# A nanobody at a helical glutamate of arsenate reductase

A glutamate on one helix of an archaeal arsenate reductase (glutaredoxin) lay within reach of all three binding loops, or CDRs, of a designed nanobody. Every structure and outcome described here came from computation, and none from experiment.

Target sequence: MPRLYHNPSCSKSQQTITFLTEKNASFTEVRYLETPPSVSELLSLISRLKTPLPTLIRTGEDDFHRSGVSVNELHDPQVVANLINEFPILLQRPIYDDGEVAVIGRPPEDIFSYYSSSNE

Starting nanobody: QVQLQESGGGLVEAGGSLRLSCLGSGLSSDYPRVGWFRQAPGKEREFVASISLINGTTNYADSVKGRFTISRDNAKNTVYLQMSSLKPEDTAVYYCAGFSRLGDSVWGQGTQVTVSS

A model of the two together, with the target as the first chain:
């Protein structure tokens, strides 16, 4: 069952849910701010990510700057997984993960294109 | 309510050492990371060091790397900053801060460190 990691108050997340709903897609919502992913779950997600790993971190958030983690360290999956587990707000969203590929919807069209190529 | 109290500041000669303590009440799982920050007169507050209360990983500003060590004692709810090879440029008010999973932060009142040349 594909998973959508999202924050329901985020406009990109809303656009993605609208798209998937119009396609009658089956997926599990993961509201990661309410149910934070474990480090092992995050490492698994990272293993399916096809974009550069640093794109998974919202580096503009106060919690990133306050952690003292440098941008150069964001190439290490363990660093990224630990940081998101500590501060779930740092997770870039939405993320569509079908168990084979994880796609960040920034822009949302990246998810739309992947979904269409995989299911239509 | 989470409260932080720094101690251990003072006057020390260049090349000397000092250990700061940050006693935190309520810093359990709600506050996954604690950091030390400092502010010299007329300057902005800057990051010094941080430690994860979940996994123990540490981060340091380049200016203190190799001279300062952040650590913690869970049984005492205390985070330490061991400062060695102190320089006059380390003179500042040092603040302990805790950062919650929900974007909140809590700051102590600060402790003065003065390094004489």
């Amino acid at each position: 069952m594909p998973r959508l990691y999202h924050n329901p108050s985020c406009s990109k997340s809303q656009q993605t849910i609208t798209f998937l709903t119009e396609k009658n897609a089956s997926f599990t919502e993961v509201r990661y701010l309410e149910t934070p992913p474990s480090v092992s779950e995050l490492l698994s997600l990272i293993s399916r990510l096809k974009t550069p790993l640093p794109t998974l971190i919202r580096t503009g958030e106060d919690d990133f700057h306050r952690s003292g983690v440098s941008v150069n360290e964001l190439h290490d999956p363990q660093v990224v997984a630990n940081l998101i587990n500590e501060f779930p707000i740092l997770l870039q969203r939405p993320i569509y993960d079908d168990g084979e590929v994880a796609v960040i919807g920034r822009p949302p069209e990246d998810i739309f294109s992947y979904y269409s190529s995989s299911n239509e | 309510q989470v409260q932080l109290q720094e101690s251990g500041g003072g006057l020390v000669e260049a090349g000397g050492s000092l250990r700061l303590s940050c006693l935190g009440s309520g810093l359990s799982s709600d506050y996954p990371r604690v950091g030390w920050f400092r502010q010299a007169p007329g300057k902005e507050r800057e990051f010094v060091a941080s430690i994860s209360l979940i996994n123990g990983t540490t981060n340091y500003a380049d200016s203190v790397k190799g001279r300062f060590t952040i650590s913690r004692d869970n049984a005492k709810n205390t985070v330490y900053l061991q400062m060695s090879s102190l320089k006059p440029e380390d003179t500042a008010v040092y603040y302990c801060a805790g950062f919650s999973r929900l974007g909140d932060s809590v700051w102590g009142q600060g402790t003065q460190v003065t390094v004489s040349s």

Residues are numbered sequentially along each chain, without an antibody numbering scheme.

The glutamate, target E86, formed a salt bridge with binder R33 and hydrogen bonds with binder S52 and N55. Its neighbor F87 lay against binder P32, R33 and F99, while framework residues F37 and F47 covered the target stretch from R66 to G68. A script chose the changes, and each mutant was built on and compared with the best design so far, called the reference.

## The G68–V69 loop and the core of the site

N59E, in CDR2, was predicted to improve affinity over the starting design. Like the asparagine, the glutamate rested on target G68 and V69, but it also brought a negative charge close to target E73. That would ordinarily be unfavorable, so the contacts did not explain the gain. This mutant became the reference.

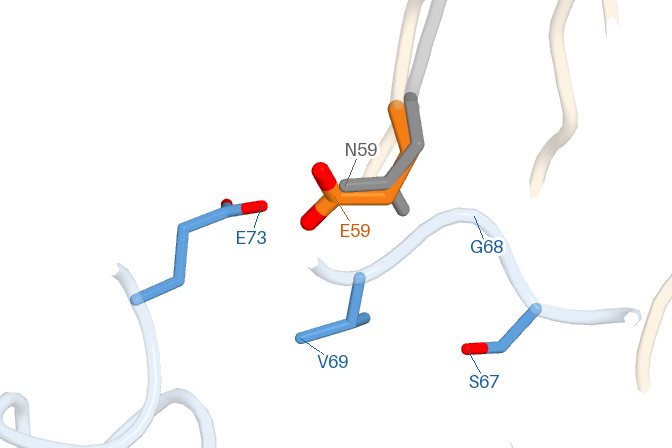
N59E beside target S67, G68, V69 and E73, with the old side chain gray, the new one orange and target residues blue. These views use one predicted model apiece and draw its polar contacts as dashes; some don't hold up in repeat predictions, and the text doesn't count them.

The effect of R33Y, N55H and F99Q together was a far looser predicted hold. Binder R33 and N55 had supplied polar partners for target E86, and F99 had covered target R66 and F87. The mutant could not be placed with confidence, and the loss could not be assigned to any one change.

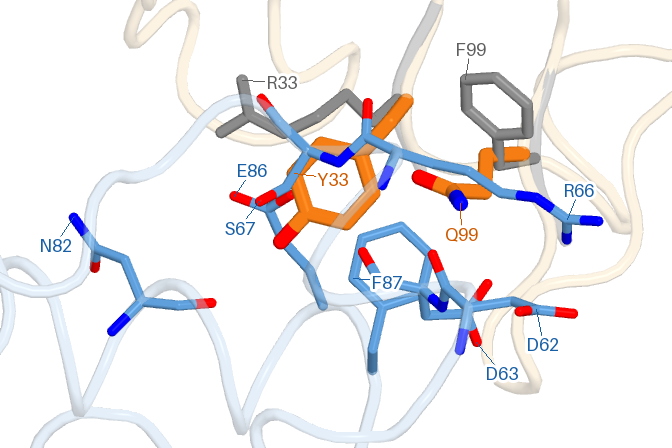
R33Y and F99Q laid onto the earlier pose, near target R66, S67, E86 and F87.

Carrying S50W, S100Q and G103N, the binder was greatly impaired in modelled binding. In the reference, binder S50 hydrogen-bonded to the backbone of target S67, S100 grazed target D63 and F87, and the G103 backbone bonded to target R66. No reliable pose emerged, perhaps because larger side chains crowded these close approaches.

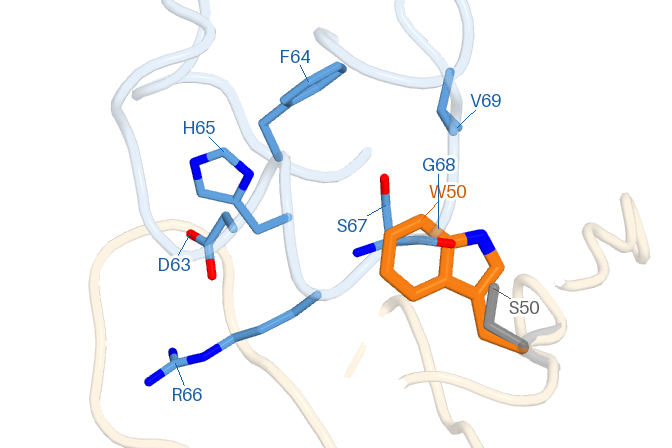
S50W laid onto the earlier pose, against target D63 through V69.

## CDR2 and the helix bearing E86

There was reason to expect that N55F would make binding much weaker. A phenyl ring could not reproduce the asparagine's hydrogen bond to target E86, and the model settled on no dependable arrangement that might reveal other contacts. The reference kept N55.

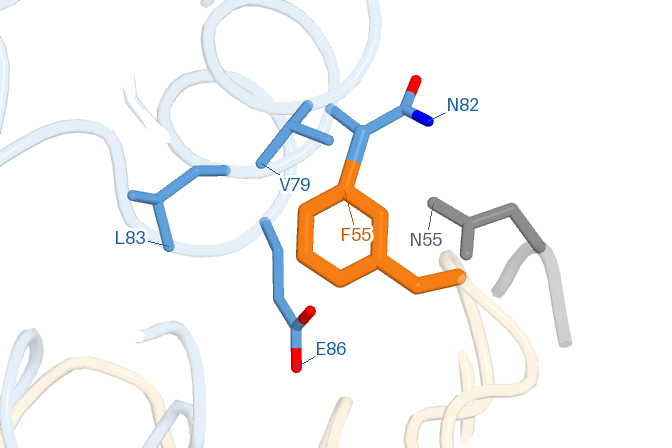
N55F near target V79, N82, L83 and E86.

Once D30N, N55F and E59N were in place, the binder was predicted to bind far more tightly. Binder F55 now lay across target V39, N82, N85 and E86, and the restored N59 hydrogen-bonded to target E73 while still resting on G68 and V69. Position 30, in CDR1, had no consistent contact before or after. Binder I54's packing on E86 and G103's bond to R66 were lost.

The same phenylalanine had just fared badly, so its value depended on the accompanying changes. Both removed a negative charge, which may have eased the approach to an acidic site, although N59E had earlier helped. All three changes were carried into the new reference.

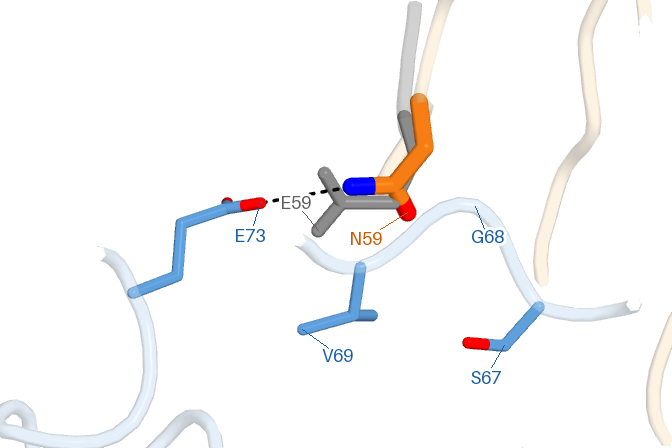
E59N beside target S67, G68, V69 and E73.

Predicted affinity declined steeply with S28T, F55D and F99M, and the pose became uncertain. Binder S28 had made no lasting contact, whereas F99 had covered target R66 and F87. Aspartate at 55 would have replaced a broad ring with a negative charge beside target E86, a plausible but untested cause.

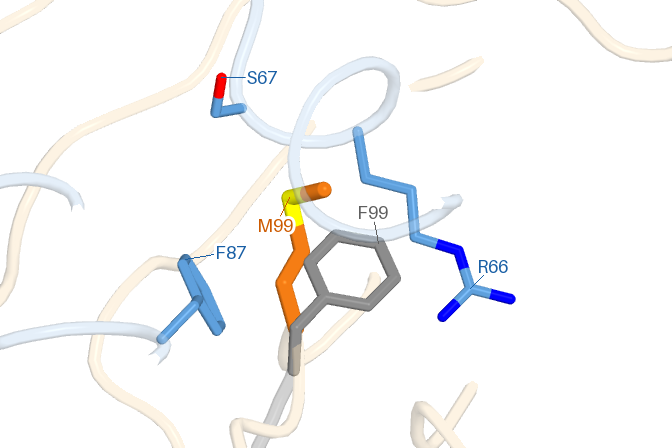
F99M laid onto the earlier pose, near target R66, S67 and F87.

F55Q, N59Y and S100M together loosened the modelled hold. Binder Q55 kept only target N82 from the patch the ring had covered. Y59 lay on target G68, V69 and E73 without the hydrogen bond, and M100, like serine, only brushed target F87. Binder L102 gained a contact with target P88, but this apparently did not make up for the losses.

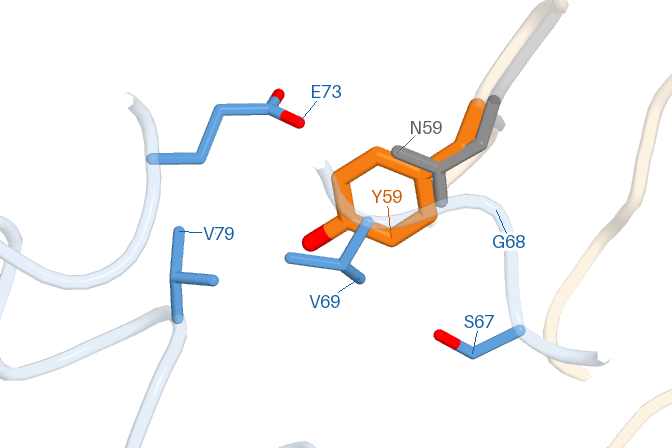
N59Y among target S67, G68, V69, E73 and V79.

## Around S67, E73 and F87

With R33L, S50F and S52I, the binder was severely impaired in computed binding and had no trustworthy pose. Binder R33 and S50 had hydrogen-bonded to the backbone of target S67, while R33 and S52 had engaged target E86. Hydrocarbon side chains could make none of these bonds, and probably left the target's polar groups without partners.

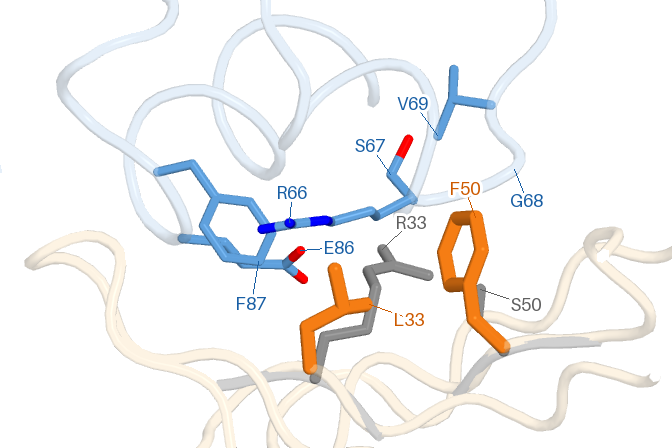
R33L and S50F laid onto the earlier pose, near target R66 through V69, E86 and F87.

P32Y alone was expected to weaken binding greatly. The compact CDR1 proline had fitted against target E86 and F87, and the tyrosine mutant found no convincing placement. Proline also restrains the backbone, so either added bulk or a changed loop shape could have been responsible.

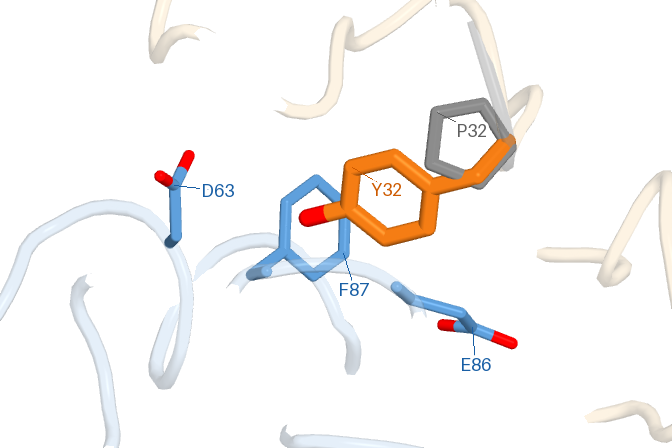
P32Y laid onto the earlier pose, near target D63, E86 and F87.

Once N59Y was introduced by itself, the binder was predicted to bind about as before. The tyrosine kept the contacts with target G68 and V69, and traded the hydrogen bond to E73 for packing against it. That bond therefore seemed replaceable, and the earlier decline in the mutant containing Y59 more likely involved F55Q or S100M. The reference retained N59.

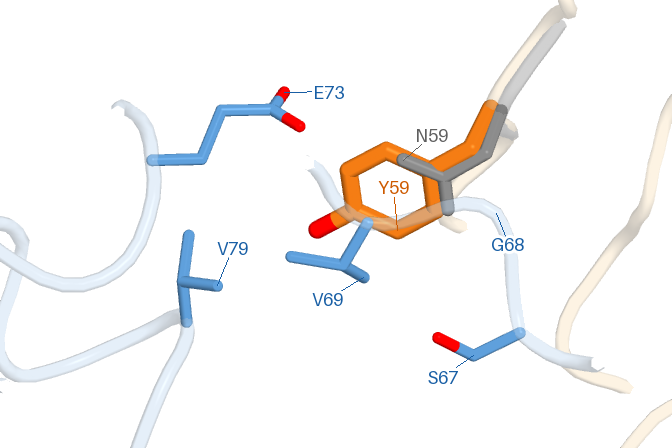
N59Y on its own, beside target S67, G68, V69, E73 and V79.

R33T, S50D and G103E brought a large decline in predicted affinity. The nanobody took a different pose, with binder T33 on target T51 and P52, and binder D50 against target P52 and hydrogen-bonded to H75. E103 had no stable contact, where glycine had skimmed target D63 and R66. Losing the arginine while adding carboxylates probably made the original acidic site inhospitable.

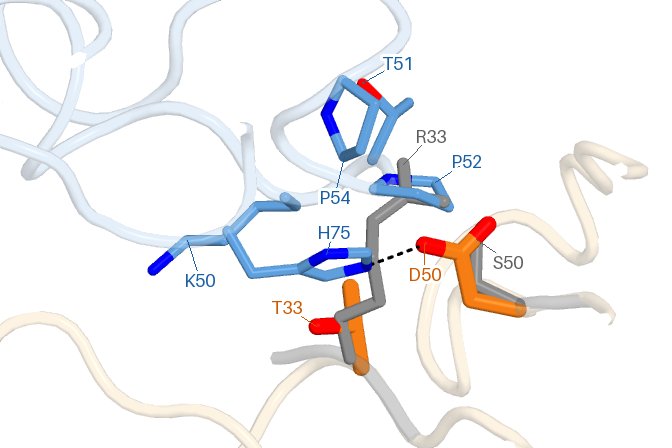
R33T and S50D near target K50, T51, P52, P54 and H75, with the old binder laid onto the new pose.

## CDR3 and its neighbors over R66 and F87

P32L, S100I and G103K left the predicted hold far looser and the pose unresolved. Binder S100 and G103 had only grazed the target, but P32 had sat against target E86 and F87. Losing the proline may have been enough, as with P32Y, though the CDR3 changes could also have contributed.

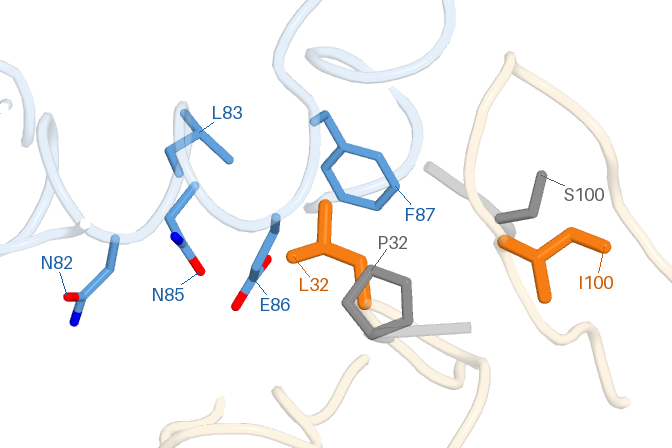
P32L and S100I laid onto the earlier pose, near target N82, L83, N85, E86 and F87.

Carrying only F99M, the binder was essentially unchanged in modelled binding. Methionine covered target R66 and F87 as phenylalanine had, and binder R101 gained a hydrogen bond to the backbone of target E86. A flexible nonpolar chain could apparently stand in for the ring, making F99M an unlikely cause of the decline seen alongside S28T and F55D. The reference kept F99.

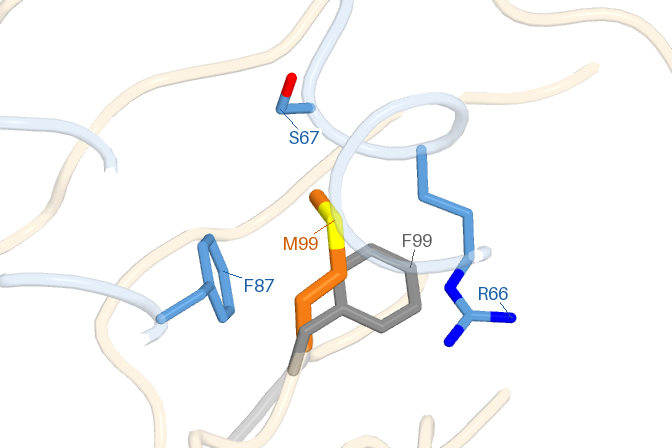
F99M against target R66, S67 and F87.

There were grounds to expect much weaker binding from S50D, F99L and R101Y, which yielded no credible pose. Binder S50 and R101 had bonded to the backbone of target S67 and N85, respectively, and F99 had covered target R66 and F87. Leucine preserved nonpolar character, but the other changes made the binder more negative, which may have suited this surface poorly.

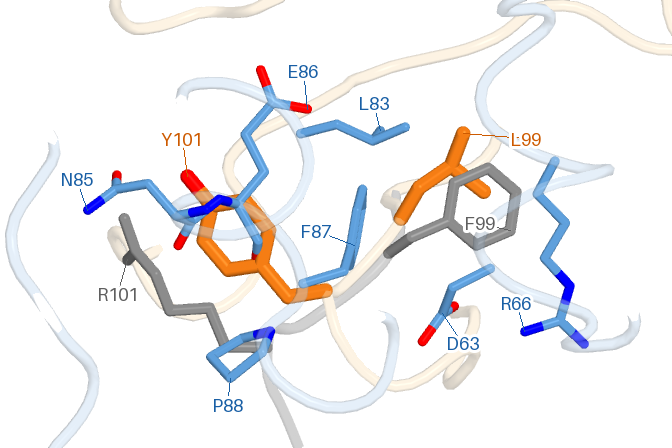
R101Y and F99L laid onto the earlier pose, near target D63, R66 and N85 through P88.

## The surface from V39 to E86

Once F55R was made, the binder was predicted to bind more loosely. The arginine formed a salt bridge with target E86 and hydrogen bonds with N82 and N85, and still leaned on N82. However, the ring's contact with target V39 disappeared, as did the bond between binder N59 and target E73. Broad packing seemed to be worth more here than polar bonds, which must compete with water.

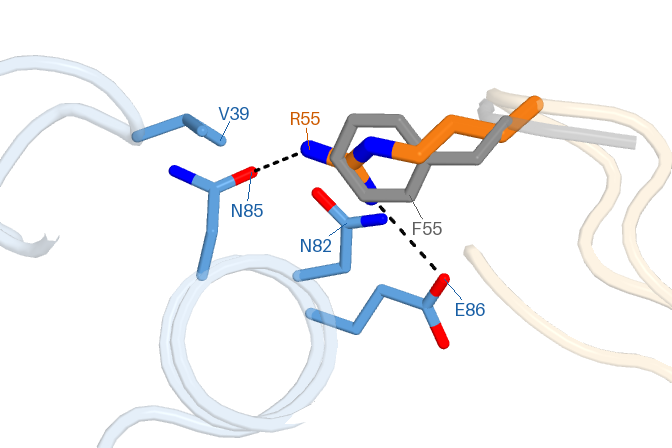
F55R among target V39, N82, N85 and E86.

Computed affinity fell far below the reference with S52N, I54L and G103Y. Binder S52 had hydrogen-bonded to target E86, while I54 had lightly touched target N85 and E86, and G103 target D63 and R66. A longer side chain at 52 or a ring at 103 might have disturbed the fit, but the pose was too doubtful to tell.

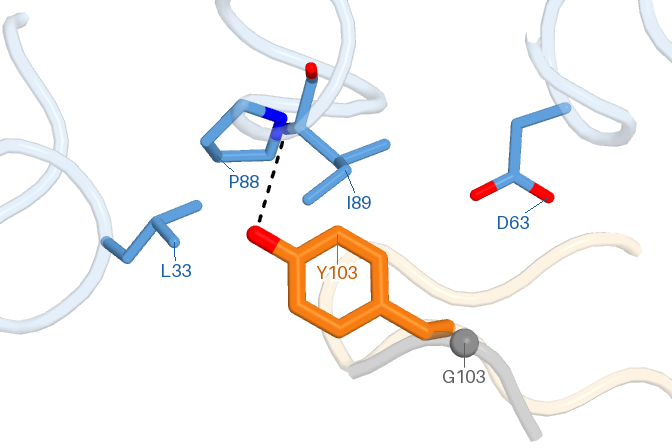
G103Y near target L33, D63, P88 and I89.

S52K, N59F and F99S made the predicted hold much looser, with no secure placement. The changes removed binder S52's bond to target E86, N59's bond to target E73, and F99's cover over target R66 and F87. Since position 59 had tolerated an aromatic ring, the long lysine or the small serine was the likelier cause.

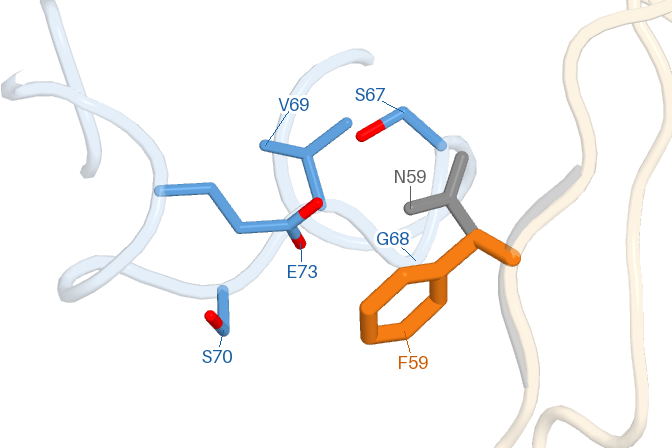
N59F laid onto the earlier pose, near target S67 through S70 and E73.

Bearing I54L alone, the binder was about level with the reference in predicted binding. Leucine settled against target E86, where isoleucine had only brushed N85 and E86, but the closer contact brought no clear benefit and was not kept. This pointed to S52N or G103Y as the source of the earlier loss.

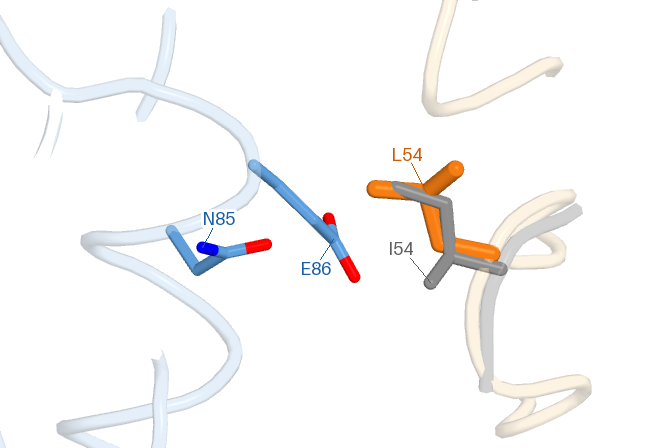
I54L beside target N85 and E86.

F55T was expected to make binding far weaker. The short threonine scarcely reached target N82 and E86, and left V39 and N85 uncovered. Together with the arginine result, this suggested that in this background position 55 needed both reach and a broad packing face.

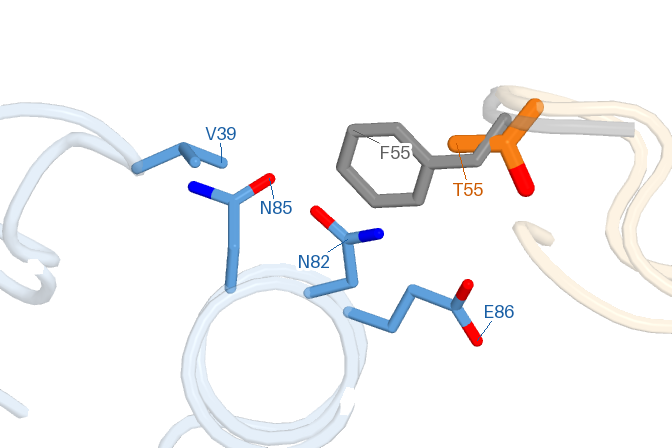
F55T near target V39, N82, N85 and E86.

## The whole interface

The best design overall was the mutant made with D30N, N55F and E59N. Because position 59 had returned to asparagine, it differed from the start only by D30N and N55F. It was predicted to bind far better than the starting nanobody, with a confidently modelled interface.

Final nanobody: QVQLQESGGGLVEAGGSLRLSCLGSGLSSNYPRVGWFRQAPGKEREFVASISLIFGTTNYADSVKGRFTISRDNAKNTVYLQMSSLKPEDTAVYYCAGFSRLGDSVWGQGTQVTVSS

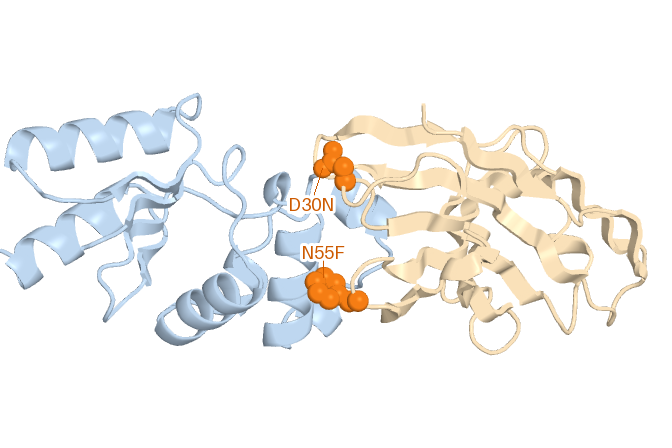
The final complex, with the target pale blue, the binder pale orange and side chains that differ from the start as orange spheres.

The predictions favored a polar core surrounded by close packing. Binder R33 and S52 paired with target E86, R33 and S50 with the backbone of S67, and R101 with the backbone of N85. Every mutant altering these residues fared much worse, although none tested one in isolation. Around them, the models favored proline at 32, phenylalanine or methionine at 99 over target R66 and F87, and phenylalanine at 55 across target V39 and the E86 helix, the last only in company with N30 and N59. Framework F37 and F47 contributed packing but were never varied.

Position 59 accepted asparagine or tyrosine, and position 54 either isoleucine or leucine. The predictions argued against a bulky ring at 32, short or polar replacements for F55, and combinations that stripped the core of its hydrogen-bond donors or crowded its small serines.